Biochemist: A cysteine lies in a loop at the binding site of our target, a homeodomain-like protein from Gigaspora. The binder is a nanobody, numbered sequentially along its chain.

Target: MSTNSQNVKGPWSSDEDSLLLNSLEEILQSAQQNKKSPQISWTAVARKVQTRSSKQCRERYINHLDCTIKKGPLTEEEQNLIRRLLRKTTSYASIASKLPGRTPLQVKNFIYREKSKESERIKSQMSISNIVNSINR

Starting nanobody: QVQLVETGGGLVQAGGSLRLSCATSGFRLRLNGLGWYRQAPGKERELVASISLLRPPHYADSVKGRFTISRDNAKNTISLEMNSLKPDDTAVYYCNIKDPRRGGKENWGQGTQVTVSS

Predicted starting complex, target first:
Amino acid sequence: MSTNSQNVKGPWSSDEDSLLLNSLEEILQSAQQNKKSPQISWTAVARKVQTRSSKQCRERYINHLDCTIKKGPLTEEEQNLIRRLLRKTTSYASIASKLPGRTPLQVKNFIYREKSKESERIKSQMSISNIVNSINR
Amino acid sequence: QVQLVETGGGLVQAGGSLRLSCATSGFRLRLNGLGWYRQAPGKERELVASISLLRPPHYADSVKGRFTISRDNAKNTISLEMNSLKPDDTAVYYCNIKDPRRGGKENWGQGTQVTVSS
Repeated sequence: MSTNSQNVKGPWSSDEDSLLLNSLEEILQSAQQNKKSPQISWTAVARKVQTRSSKQCRERYINHLDCTIKKGPLTEEEQNLIRRLLRKTTSYASIASKLPGRTPLQVKNFIYREKSKESERIKSQMSISNIVNSINR
Repeated sequence: QVQLVETGGGLVQAGGSLRLSCATSGFRLRLNGLGWYRQAPGKERELVASISLLRPPHYADSVKGRFTISRDNAKNTISLEMNSLKPDDTAVYYCNIKDPRRGGKENWGQGTQVTVSS
């Protein structure tokens, strides 16, 4: 018997997104009616979605479904702010909270691109050094 | 169809206050991206304030400390309280809703004029 308890990988379906959003609405409406501070249980959200973990549900909302997300490349000002904040923290979520409309995923992707460019530059420099050394001997 | 109607604009002296209200229908506000934008003559429309589910309210630098965005989910209204108004705040103000169930589709009101005299 194949079970639906396994976490699914890959792209989210519209049905999964709807289940996530419906669960969030129910949680927030209930908290408001009970005059409690709204606390989002991503475990409760995951139980409604059934195919994704609590971490996957949170990441899906924060990085893709939150409609205040800016689309498009980071501006030069945003890039410079990320570089400055990296001196204070390595938390992508903390950095993104200082960049209106930007997600932790957008911040992470930028940082990884910066690391990849530096790695390629280092490899090119080492390759040139190897050529020079072989010519000398 | 969804509807957004701004009210509360008008003429006010510098240093004065206004409260803009956006009546909405056909929305559930809790999950939507909510914002106020403004457009002065000859300028591009700019974001003034926004609020969403998990992020604190964001304000343009020019209005920080003077403007407050809020929502009332029970009344389906979005508000912008504007204090210490300056002539540079003169613009048509628009409310905006982004719908996560429709890929972030934006919905705009028709706008309300705010004029701040010196």

Structural biologist: That is the target's Cys67. All structures and binding outcomes here are computed, and none has been checked by experiment.

Biochemist: What happens with lysine 98 to asparagine and aspartate 99 to asparagine, in CDR3?

Structural biologist: Lys98 rests against target Cys67, which Asp99 only grazes. Predicted binding is much weaker. The mutant has no reliable placement on the target, so contacts cannot explain the loss.

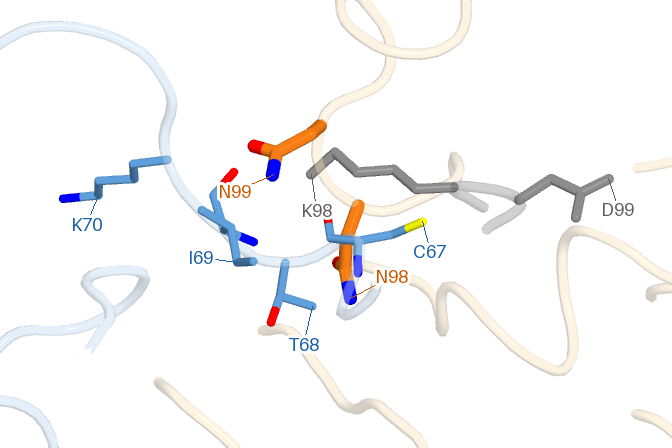
Both asparagine mutations, at 98 and 99, are laid onto the earlier pose near target Cys67 to Lys70, with old side chains gray, new ones orange and target residues blue. Each close-up shows one of several predicted models, with close polar atoms joined by dashes; the text follows the consensus of the predictions, so the two can differ.

Biochemist: And arginine 28 to serine in CDR1, with histidine 58 to arginine in CDR2?

Structural biologist: Arg28 lies against target Glu25, and His58 against target Pro100. Predicted binding is stronger, making this the running best. Ser28 hydrogen-bonds to Glu25, while the longer Arg58 reaches target Lys70 as well as Pro100. Either could account for the gain.

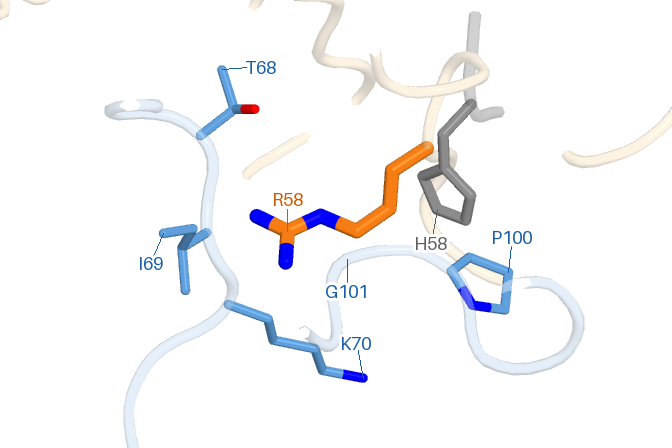
Histidine 58 to arginine, near target Lys70 and Pro100.

Biochemist: What about glycine 33 to methionine with proline 100 to leucine?

Structural biologist: Gly33 skims target Cys67 and Thr68, and the binder's Pro100 touches Cys67. The pair weakens predicted binding. Met33 presses on both loop residues, and Leu100 adds target Leu21, Tyr61 and Leu65, but the binder's Ser52 loses its hydrogen bonds to Asp66 and Thr68. The extra bulk may displace CDR2.

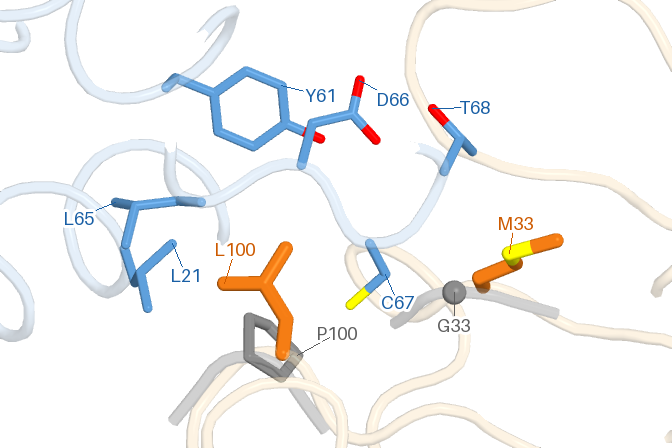
Proline 100 to leucine and glycine 33 to methionine, near target Leu21, Tyr61, Cys67 and Thr68.

Biochemist: Serine 28 to phenylalanine, with serine 52 to arginine?

Structural biologist: Ser28 hydrogen-bonds to target Glu25, and Ser52 to target Asp66 and Thr68. Predicted binding is weaker. Phe28 finds no lasting partner, and Arg52 touches Thr68 without those bonds. The salt bridge to Glu25 passes from the binder's Arg30 to its Arg101, suggesting that CDR1 sits less well.

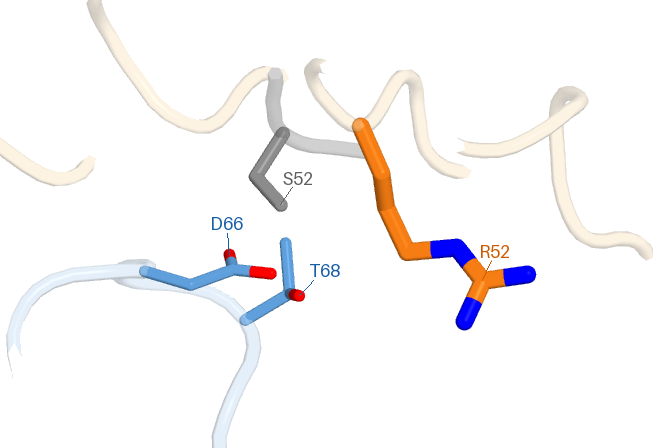
Serine 52 to arginine, beside target Asp66 and Thr68.

Biochemist: How do glycine 33 to tryptophan and serine 50 to threonine fare?

Structural biologist: Both original residues brush target Thr68, and Gly33 also brushes Cys67. This mutant is predicted to bind far more weakly. Trp33 lies against both, while Thr50 and the binder's Ser52 lose contact. Crowding by the large ring is plausible, though not isolated here.

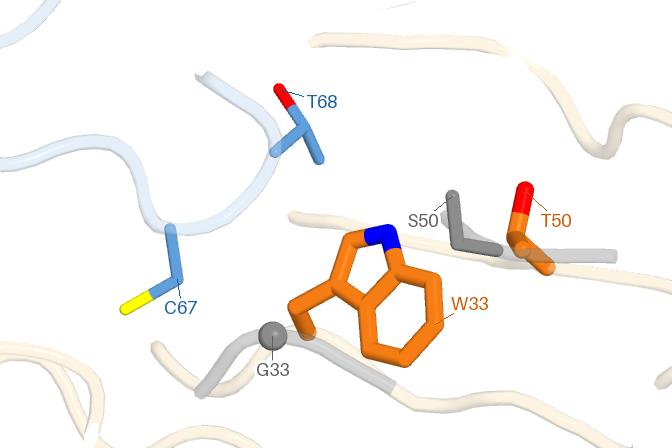
Glycine 33 to tryptophan and serine 50 to threonine, near target Cys67 and Thr68.

Biochemist: Serine 52 to glycine, alone?

Structural biologist: Ser52 sits against target Thr68, hydrogen-bonding to it and to Asp66. Predicted binding comes out stronger, and this becomes the running best. Gly52 only grazes Thr68, so the contacts don't explain the gain. Perhaps room or backbone freedom helps CDR2 more than those bonds do.

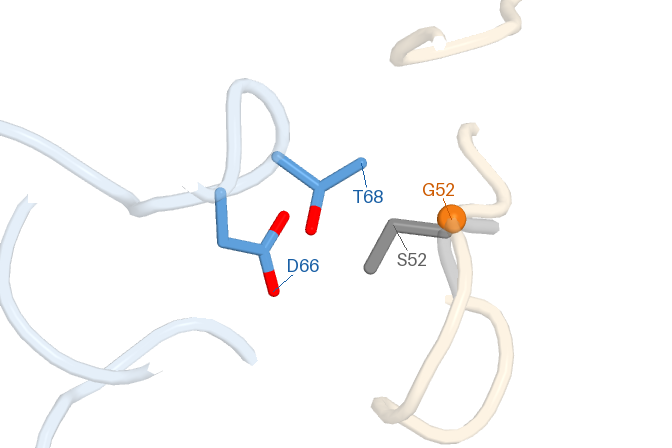
Serine 52 to glycine, beside target Asp66 and Thr68.

Biochemist: And serine 50 to asparagine?

Structural biologist: Ser50 makes glancing contact with target Thr68. Predicted binding is essentially unchanged, so serine stays. Asn50 meets Thr68 more fully, apparently to no benefit.

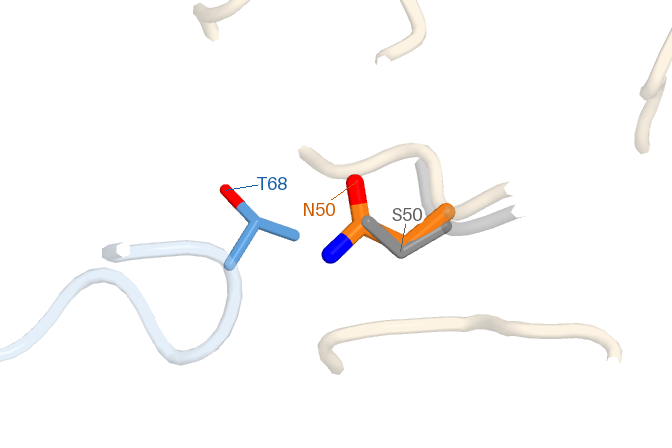
Serine 50 to asparagine, beside target Thr68.

Biochemist: What does leucine 31 to glycine do?

Structural biologist: Leu31 nestles against Leu21, Leu24 and Glu25 on a target helix. Predicted binding falls sharply. Gly31 offers just a backbone hydrogen bond to Glu25. The likely cost is lost hydrophobic cover over the two leucines, even though the binder's Leu53 now reaches Leu24.

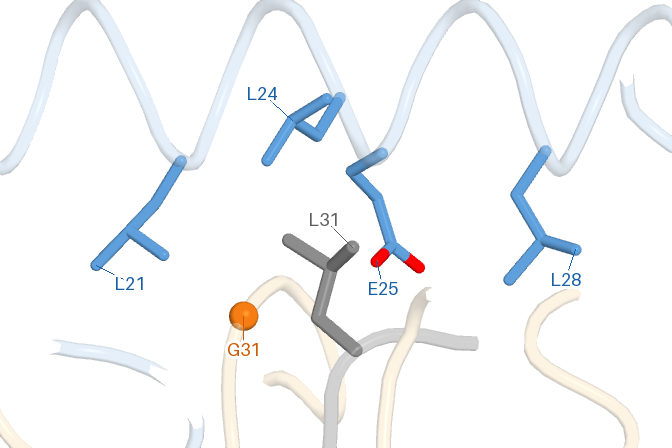
Leucine 31 to glycine, facing target Leu21, Leu24, Glu25 and Leu28.

Biochemist: Isoleucine 51 to leucine?

Structural biologist: Ile51 hardly reaches target Thr68. Predicted binding holds level, and the running best stands. Leu51 is just as peripheral, which probably explains why the swap matters little.

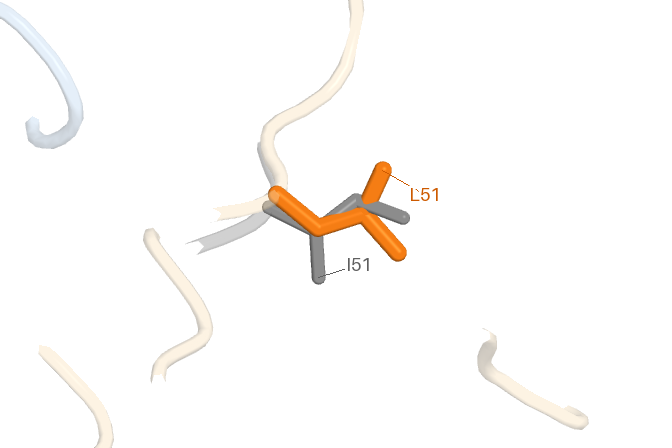
Isoleucine 51 to leucine, with no target residue close enough to draw.

Biochemist: What about leucine 54 to tyrosine, arginine 55 to histidine and proline 100 to phenylalanine together?

Structural biologist: Leu54 touches target Tyr61 and Ile62. Arg55 forms a salt bridge with target Asp66 and bonds to the Ile62 backbone, while the binder's Pro100 meets Leu21 and Cys67. Predicted binding is far weaker. Tyr54 adds target Ile40 and Trp42, His55 has only a hydrogen bond to Asp66, and Phe100 keeps the proline's partners. The binder's Ser28 and Arg30 both let go of Glu25, so the rings may shift the whole fit.

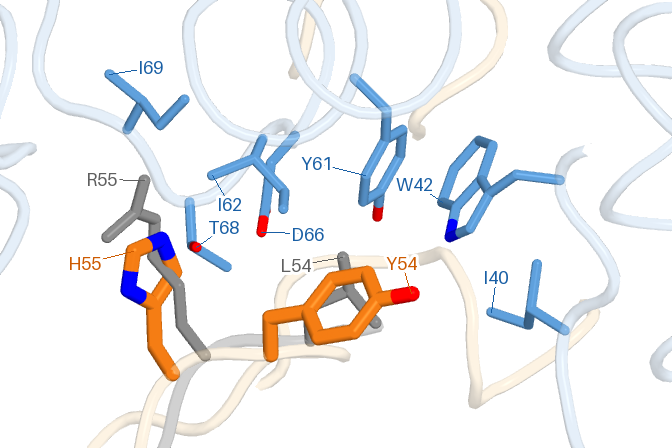
Arginine 55 to histidine and leucine 54 to tyrosine, near target Trp42, Tyr61, Ile62 and Asp66.

Biochemist: And serine 28 to tyrosine, glycine 52 to asparagine and leucine 53 to glycine?

Structural biologist: Ser28 bonds to target Glu25, Gly52 skims Thr68, and Leu53 lies among target Leu28, Ile40 and Tyr61. Together they greatly weaken predicted binding. Tyr28 has no stable contact, and Gly53 largely vacates the hydrophobic patch. Asn52 hydrogen-bonds to Tyr61 and Asp66, but that presumably cannot offset the losses. No one mutation can be blamed.

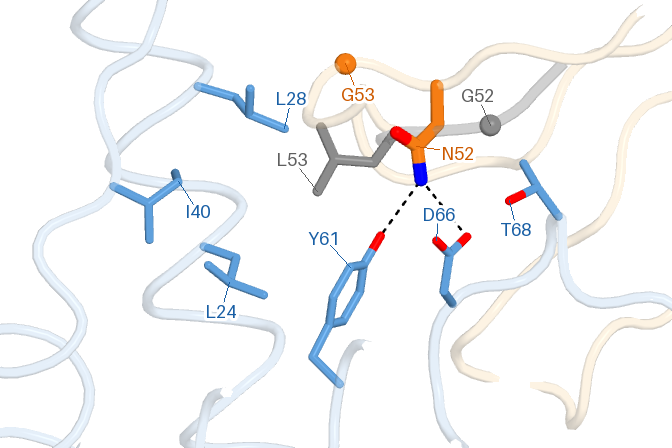
Leucine 53 to glycine and glycine 52 to asparagine, near target Leu28, Ile40, Tyr61 and Asp66.

Biochemist: Arginine 55 to tryptophan, by itself?

Structural biologist: Arg55 pairs with target Asp66 and bonds to the Ile62 backbone. The mutant is weaker in predicted binding. Trp55 hydrogen-bonds to Asp66 and touches target Pro104, while the binder's Arg58 leaves Lys70. A neutral ring cannot form the salt bridge, which suggests that charge matters here.

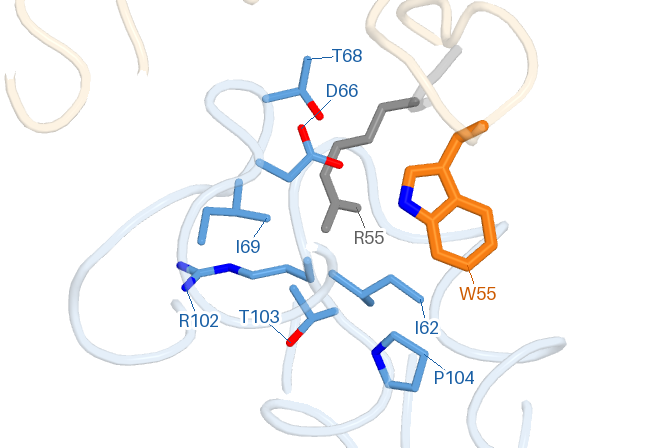
Arginine 55 to tryptophan, near target Ile62, Asp66 and Pro104.

Biochemist: How about leucine 31 to isoleucine, asparagine 32 to alanine and arginine 101 to phenylalanine?

Structural biologist: Leu31 covers target Leu21, Leu24 and Glu25, and Asn32 has no regular partner. Arg101 touches target Leu21 and hydrogen-bonds to Asn22. Predicted binding strengthens, and all three enter the running best. Ile31 keeps the leucine's contacts, Ala32 stays clear, and Phe101 lies against Leu21 and Asn22. A nonpolar ring may suit Leu21 better, but the credit cannot be divided.

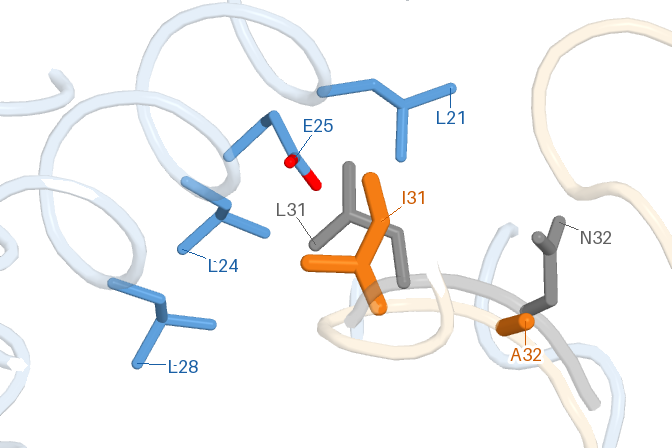
Leucine 31 to isoleucine and asparagine 32 to alanine, near target Leu21, Leu24 and Glu25.

Biochemist: Glycine 33 to aspartate?

Structural biologist: Gly33 still just brushes target Cys67 and Thr68. Predicted binding becomes much weaker. Asp33 presses against both, and the binder's Ile31, Arg55 and Arg58 lose contacts with target Glu25, Arg102 and Lys70, respectively. Taken with methionine and tryptophan, this suggests there is little room for a side chain.

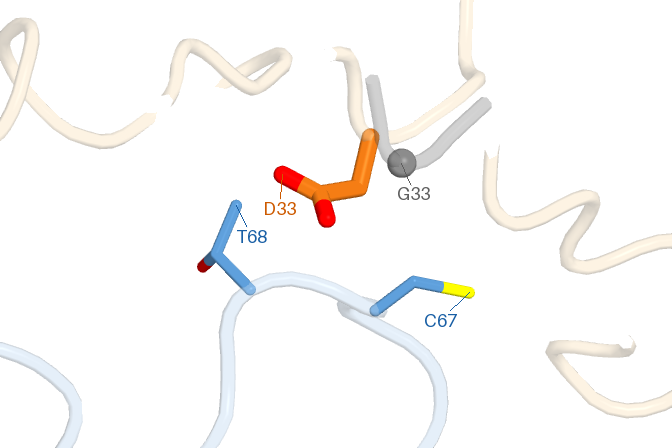
Glycine 33 to aspartate, beside target Cys67 and Thr68.

Biochemist: Leucine 34 to isoleucine, with arginine 58 to lysine?

Structural biologist: Leu34 grazes target Thr68. Arg58 hydrogen-bonds to the Thr68 backbone and lies against target Pro100 and Lys70, despite the lysine's like charge. Weaker binding is predicted. Ile34 remains marginal, and Lys58 only skims target Pro100 and Gly101, making the lost arginine the likelier cause.

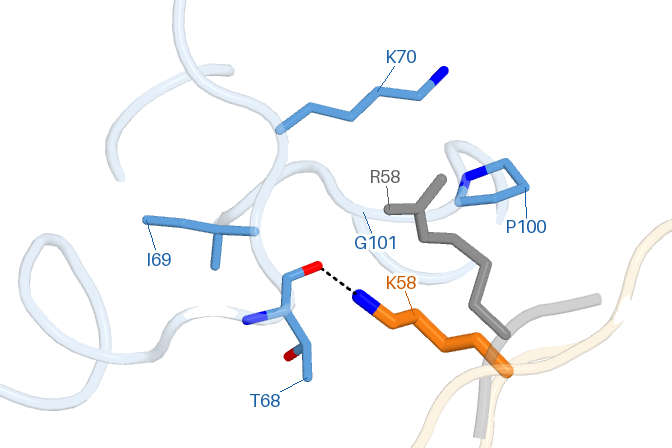
Arginine 58 to lysine, near target Thr68, Lys70, Pro100 and Gly101.

Biochemist: And arginine 58 to lysine without the other mutation?

Structural biologist: Arg58 starts with the same hold on target Thr68, Lys70 and Pro100. Again predicted binding is weaker, and Lys58 makes no persistent contact. Both residues are positive, so arginine's flat, hydrogen-bonding guanidinium group probably matters more than charge alone.

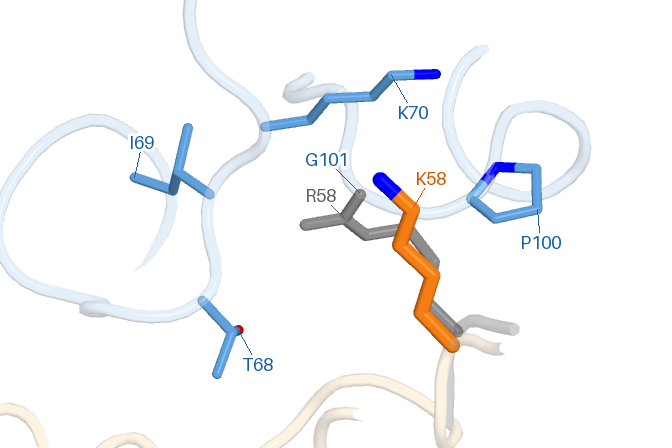
Arginine 58 to lysine alone, near target Thr68, Lys70 and Pro100.

Biochemist: What about leucine 54 to phenylalanine with glycine 104 to leucine?

Structural biologist: Leu54 rests on target Tyr61 and Ile62, and Gly104 lightly touches target Cys67. Predicted binding drops steeply. Phe54 gains Ile40 and Trp42 but loses Ile62, the binder's Leu53 loses Ile40, and Leu104 leans on Cys67. As with tyrosine, a ring at 54 may be too large, though neither appears without other mutations.

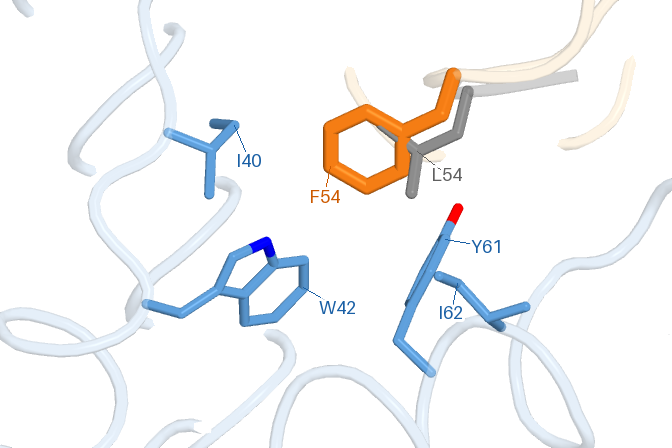
Leucine 54 to phenylalanine, among target Ile40, Trp42, Tyr61 and Ile62.

Biochemist: Which design is best overall?

Structural biologist: The one carrying Ser28, Ile31, Ala32, Gly52, Arg58 and Phe101. Its modelled interface is confident, and its predicted binding is much stronger than the starting nanobody's.

Final nanobody: QVQLVETGGGLVQAGGSLRLSCATSGFSLRIAGLGWYRQAPGKERELVASIGLLRPPRYADSVKGRFTISRDNAKNTISLEMNSLKPDDTAVYYCNIKDPFRGGKENWGQGTQVTVSS

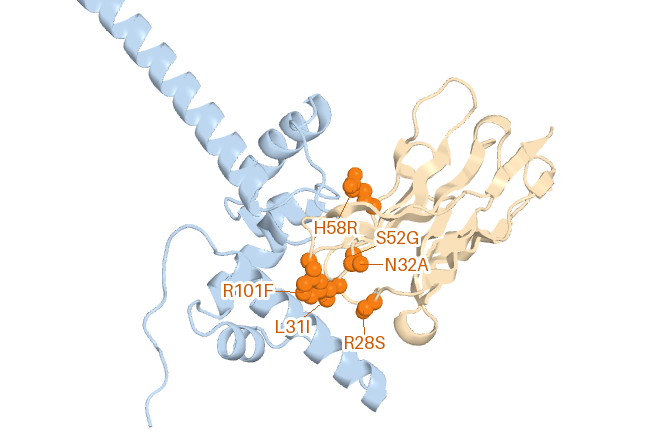
The final complex, with the target pale blue, the binder pale orange and side chains that differ from the start as orange spheres.

Biochemist: So what does this target want from a binder?

Structural biologist: The predictions favor hydrophobic cover flanked by polar anchors. Binder position 31 needs an aliphatic side chain over target Leu21 and Leu24, with Phe101 also suiting Leu21. Leucines at 53 and 54 fit the patch formed by target Leu28, Ile40, Tyr61 and Ile62, while the binder's Lys98 and Pro100 rest against Cys67.

For anchors, they favor Ser28 and Arg30 at target Glu25, Arg55 at target Asp66, and arginine rather than lysine at 58, by the Thr68 backbone. Glycine is preferred at 33 and 52, facing the cysteine's loop.

Avoid stripping the side chain from 31, adding one at 33 or neutralizing 55. Aromatic rings at 28 and 54 and larger residues at 100 also look unfavorable, though that evidence comes only from combined mutations. Extra contacts alone do not ensure stronger predicted binding, especially when they cost the binder its hold elsewhere.